# Mutating a minibinder against a PIN domain-containing protein

The target was a PIN domain-containing protein from Actinomycetes.

Target sequence: MAGFRVVLDANVLFPIVQVDLLMHLAHQRTYVPLWSSQILDEVVKALVETGRTTEERALRRTSRMNESFPDAQVHNWEELVKGIRGIPDANDKHVVAAAIEGNASAIVTNNLKDFPDEALSLHGLHAKSCDEFFLDLYDLYPVAFEIAFEQMRKTRQKPPVSVDDLVSALAGSCPGFVATYREKQ

Starting binder: MSEFERLLAEFRAVARESREYSDLLNELLEVRGPDGDDDEEGEELYREVLARFRAALEEVKRRRRAAR

Co-folded model of the target and the binder:
Amino acid sequence: MAGFRVVLDANVLFPIVQVDLLMHLAHQRTYVPLWSSQILDEVVKALVETGRTTEERALRRTSRMNESFPDAQVHNWEELVKGIRGIPDANDKHVVAAAIEGNASAIVTNNLKDFPDEALSLHGLHAKSCDEFFLDLYDLYPVAFEIAFEQMRKTRQKPPVSVDDLVSALAGSCPGFVATYREKQ
Amino acid sequence: MSEFERLLAEFRAVARESREYSDLLNELLEVRGPDGDDDEEGEELYREVLARFRAALEEVKRRRRAAR
């Protein structure tokens, strides 16, 4: 089976360590990632506007994501937006549209209130936080996390960081996962 | 030991699971990506992140003393 298909909302693609972990887990085929050009545009805008990085660096991140996962980008979702109901912020309808067009099972987002179950269930969708998503994947694929963290550690030379530092970088957004991961070490 | 490594060690000791540490690690690791990206803009951003790291660490230490 091709795996669990999920749309990654822009807010889960913003923190760099979380994004790196999501991409490593997708590379190991624990799930199938989906996004749209509008989702990636929102990531670039957020990174630049908050001063996290430069536009060139932000575009390099999103370009590399598309190169690594050429089938992840959902197209032709725009026509679906007008039929989507029950989403509190109209600016979030594009995420639901991408999920429908891409045949996703879930939307991974840290703003769960923006994606009410009532609106999503009619389309066979549900929303998960990234914390819940990592907990689900960790239960199924614990070795994939060990491989991912070691790869993330190995590629960071300046400055060198530990796996525990990487886990600490997830504590703000994924506290349940961090607590569970540390308990089982 | 570089200044960053020393600041990391201190922050781990006092606030390892804090939101402040998590956020600052992400900011640093955004600037210093895989393969050691460093250019003129990256060096400026890196110095700014280090300054915020130092300030945040002192604030955490101050709060811990005040909470006693």

Every structure and binding outcome described here came from computation rather than experiment.

## S22A

Carrying S22A, the modelled complex appeared about as stable as that of the starting binder, which remained the parent sequence. In the binder's second helix, Ser22 had hydrogen-bonded to the target backbone at Ser168, Ala169 and Gly172. Alanine kept only the packing against Ala169, suggesting that the hydroxyl added little overall.

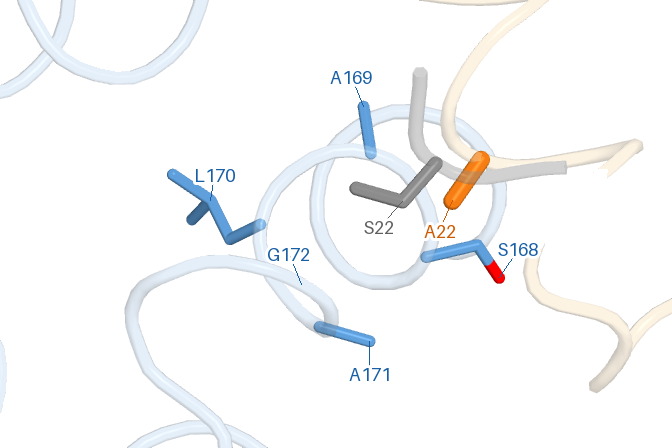
S22A beside target residues Ser168 to Gly172, with the old side chain gray, the new one orange and the target's residues blue. Dashes in these pictures mark polar contacts in a single prediction; the text follows the consensus of the predictions, so the two can differ.

## L25D

The L25D mutant was predicted to bind far less strongly than the parent sequence. Leu25, also in helix 2, had rested against target Asp165, Ser168 and Ala169, whereas the mutant could not be placed reliably. Burying a carboxylate next to Asp165 probably added charge repulsion to the cost of shedding water.

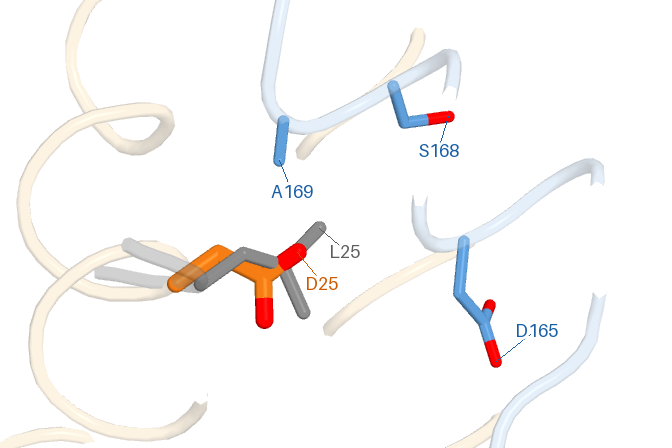
L25D beside target Asp165, Ser168 and Ala169.

## L8I, E27P, D39H and E41N

Predicted binding after L8I, E27P, D39H and E41N was far weaker. Binder Leu8 and Glu41 had touched target Asp165 and Thr54, respectively, while Glu27 and Asp39 had formed salt bridges with target Arg52 and Arg57. No dependable binding arrangement emerged. Proline, which lacks a backbone amide hydrogen, may have disrupted helix 2, but it was not tested alone.

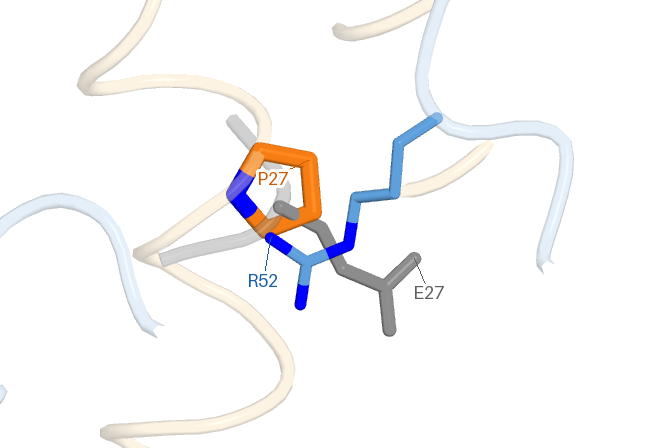
E27P beside target Arg52.

## L8M

L8M was probably indistinguishable from the parent sequence in predicted binding. In helix 1, Leu8 had leaned on target Asp165, which methionine only grazed, so that contact seemed dispensable. Elsewhere, the binder's loop after helix 2 gained backbone-mediated hydrogen bonds, while its Glu41 left target Thr54.

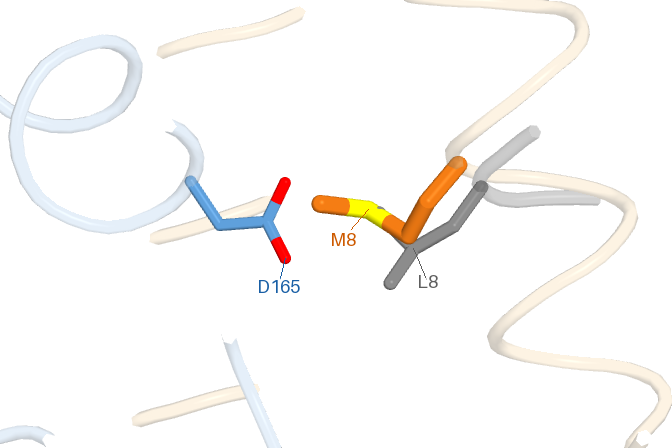
L8M beside target Asp165.

## R16L, E17N, N26Y and D37G

With R16L, E17N, N26Y and D37G, the modelled complex appeared far less stable, and its geometry was uncertain. Binder loop residues Arg16, Glu17 and Asp37 had formed salt bridges with target Asp164, Arg182 and Arg60, respectively. Binder Asn26 had hydrogen-bonded to the target backbone at Ile16, Val17 and Ala169. Removing the charges or crowding that site with tyrosine could each have been responsible.

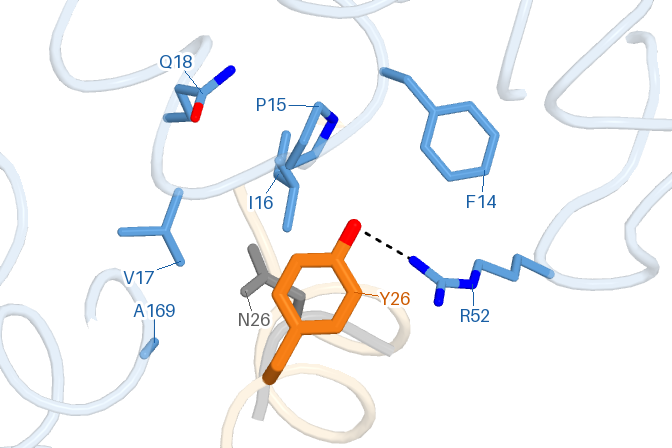
N26Y among target residues Phe14 to Gln18, Arg52 and Ala169.

## D23E

The D23E mutant was expected to bind about as strongly as the parent sequence. Neither side chain at this helix 2 position kept a lasting contact with the target, so lengthening it while retaining the charge apparently mattered little.

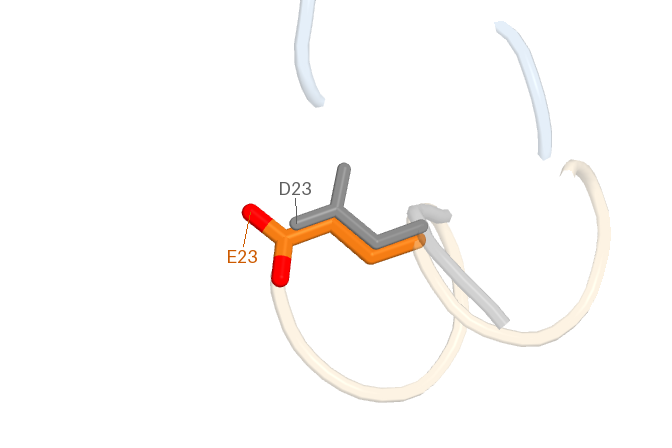
D23E, with no target residue near enough to be drawn.

## E5M, E17K, L29Q and E41L

Computed binding after E5M, E17K, L29Q and E41L was weaker. Binder Met5 settled against target Pro160, and Gln29 kept leucine's contact with target Val17 while adding a hydrogen bond to Arg156. However, Lys17 replaced a salt bridge to target Arg182 with a like charge, and Leu41 only brushed target Thr54. The charge reversal was a plausible, though unproven, cause.

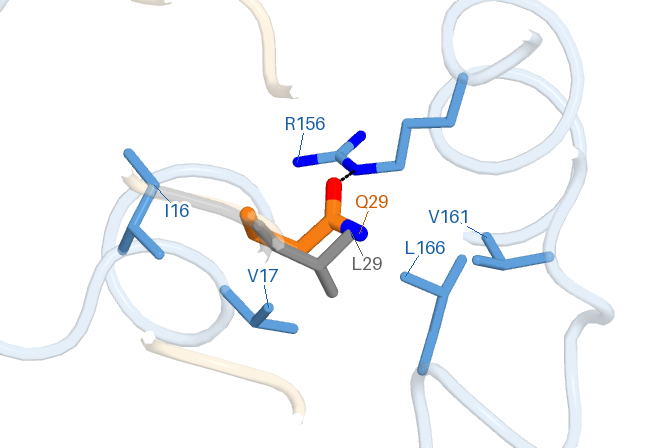
L29Q near target Ile16, Val17 and Arg156.

## L8K, E27D, E30Q and D39W

Together, L8K, E27D, E30Q and D39W probably left predicted affinity unchanged. Binder Lys8 gained a salt bridge to target Asp165, and Asp27 preserved the one to Arg52. Gln30 exchanged a salt bridge with target Arg61 for a hydrogen bond, while Trp39 gave up target Arg57 and lay against Lys158. Gains and losses may have cancelled, and the starting binder remained the parent sequence.

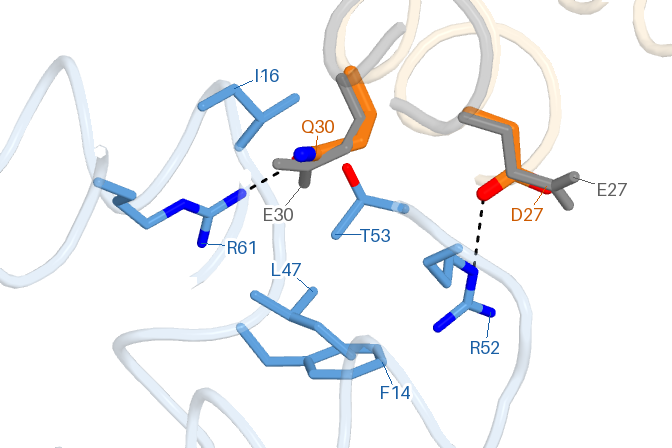
E30Q and E27D near target Ile16, Arg52, Thr53 and Arg61.

## R12I

Carrying R12I, the modelled complex appeared less stable. In helix 1, Arg12 had formed a salt bridge with target Asp165; isoleucine still touched that residue but offered no opposite charge. Binder Tyr21 also lost its hydrogen bond to Asp165, and Asp38 its salt bridge to target Lys158. The previous mutant had tolerated both secondary losses, which pointed to the arginine itself.

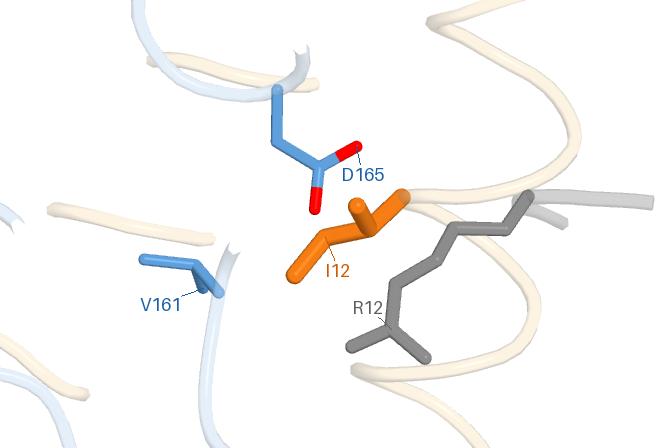
R12I near target Val161 and Asp165, with the old binder superimposed on the new pose.

## S22A, N26Q, E27Q and L29A

The mutant combining S22A, N26Q, E27Q and L29A was predicted to bind more strongly and became the parent sequence. Binder Gln26 kept the hydrogen bonds to the target backbone at Ile16, Val17 and Ala169, and now nestled against Pro15 and Ala169 as well as Val17. Ala22 still touched target Ala169, Gln27 lost the salt bridge to target Arg52, and Ala29 scarcely reached Val17.

Since S22A alone had been neutral, a better fit of the longer amide at position 26 was an attractive explanation, although no mutant isolated it. Binder Leu28 also gained contact with target Pro159.

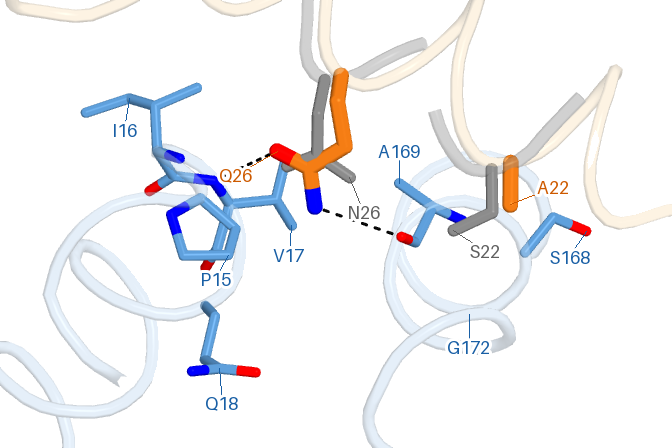
N26Q and S22A near target Pro15, Ile16, Val17 and Ala169.

## E17Y, L28M, D38R and L45A

Predicted binding after E17Y, L28M, D38R and L45A was far weaker. Binder Tyr17 lay against target Arg182, which glutamate had only skimmed in this parent sequence, and Met28 retained contact with target Pro159. In helix 3, Ala45 lost a faint contact with target Arg57. Arg38 placed a positive charge against target Lys158, where aspartate had made a salt bridge. That reversal may have contributed, but the contacts did not clearly explain so large a drop.

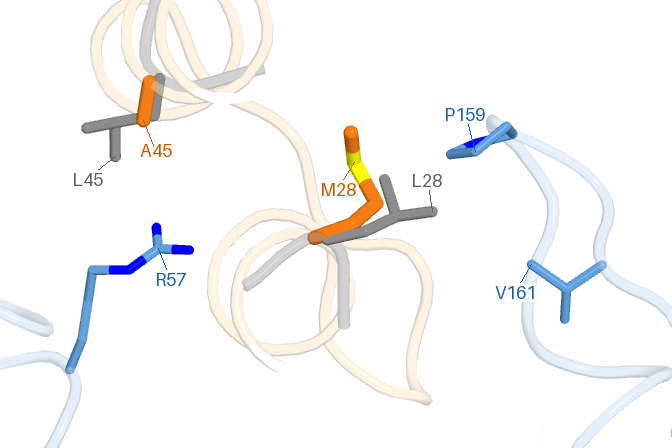
L28M and L45A with target Arg57, Pro159 and Val161.

## F4M

F4M probably tightened binding, according to the prediction, and was carried forward into the parent sequence. Both side chains reached from helix 1 to target Pro159, so the local contacts did not explain the gain. Flexible methionine may have let the binder settle differently: its Gln27 and Glu30 gained contact with target Arg52, while its Asp35 lost a salt bridge to Arg61.

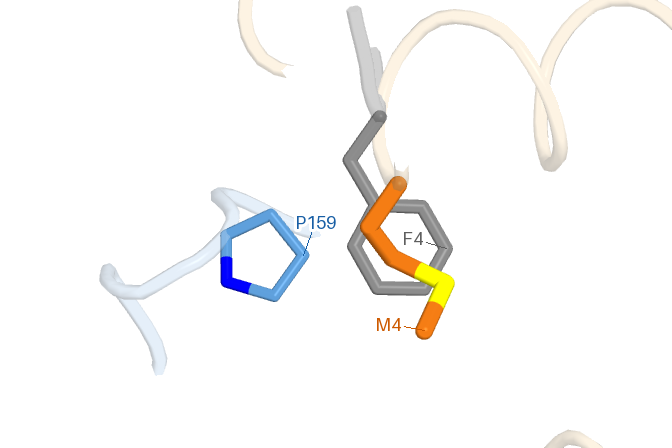
F4M beside target Pro159.

## M4I, R16E, A29G and D35N

With M4I, R16E, A29G and D35N, the modelled complex appeared less stable. Binder Ile4 still met target Pro159, Gly29 hardly reached target Ile16, and Asn35 swapped a salt bridge with target Arg64 for a hydrogen bond. Binder Glu16 lost arginine's contacts with target Asp164, Ser168 and Arg182. That loss was a likely contributor, though glycine may also have loosened helix 2.

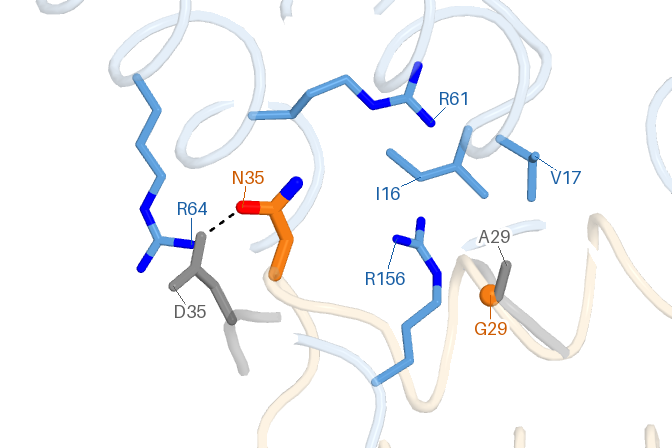
D35N and A29G with target Ile16, Val17, Arg61, Arg64 and Arg156.

## R19S

The R19S mutant was computed to bind about as strongly as the parent sequence and was not kept. Early in helix 2, Arg19 by now made only glancing contact with target Gly172. Serine made no lasting contact, but there was apparently little to lose.

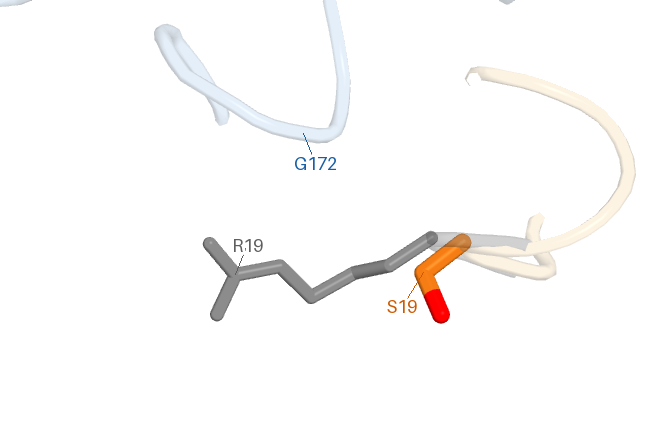
R19S near target Gly172.

## A22S, L25F, G36D and G42L

Modelled binding after A22S, L25F, G36D and G42L was far weaker. Yet binder Ser22 regained hydrogen bonds to the target backbone, and Phe25 newly reached target Val17, Val161 and Leu166. Asp36 formed a salt bridge with target Arg57, and Leu42 pressed against it, where both glycines had made little contact. The larger side chains may have strained the fit, since binder Asp38 lost its salt bridge to target Lys158, but the contacts left the cause unclear.

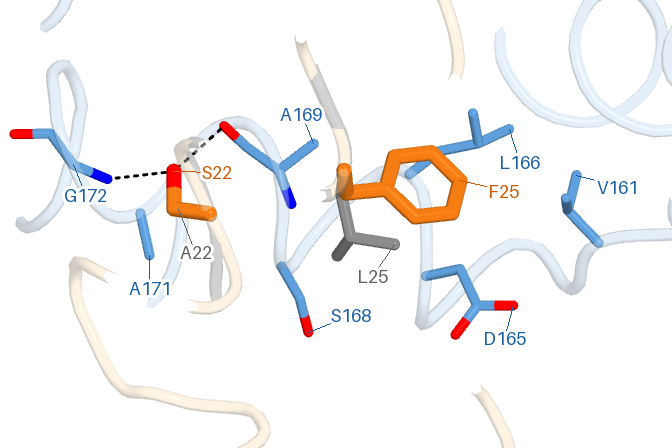
L25F and A22S near target Val161, Asp165, Leu166, Ala169 and Gly172.

## The design carrying F4M, S22A, N26Q, E27Q and L29A

The best design overall carried these five mutations. It had a confidently modelled interface and was predicted to bind far better than the starting binder.

Final sequence: MSEMERLLAEFRAVARESREYADLLQQLAEVRGPDGDDDEEGEELYREVLARFRAALEEVKRRRRAAR

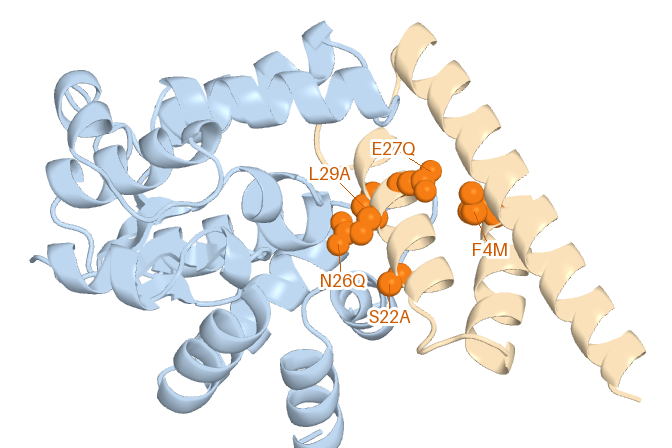
The final complex, with the target pale blue, the binder pale orange and the side chains that differ from the start as orange spheres.

## What the predictions favored

Along binder helix 2, the predictions favored leucine at position 25, against target Asp165, Ser168 and Ala169, and an amide at 26 that could hydrogen-bond to the target backbone. Glutamine served there in the best design, although its benefit was seen only alongside Ala22, Gln27 and Ala29. In helix 1, single mutations supported methionine over phenylalanine at 4, against target Pro159, and arginine over isoleucine at 12, opposite target Asp165.

Complementary charges in the loops also seemed useful, with binder Arg16 facing target Asp164 and binder Asp38 facing target Lys158, though that evidence came from combined mutations. Binder positions 8, 19, 22 and 23 tolerated the single changes tried.

The clearest things to avoid were aspartate at 25 and losing the positive charge at 12. More tentatively, the predictions disfavored proline or glycine within helix 2, aromatic rings at 25 or 26, and charge reversals at 16, 17 or 38.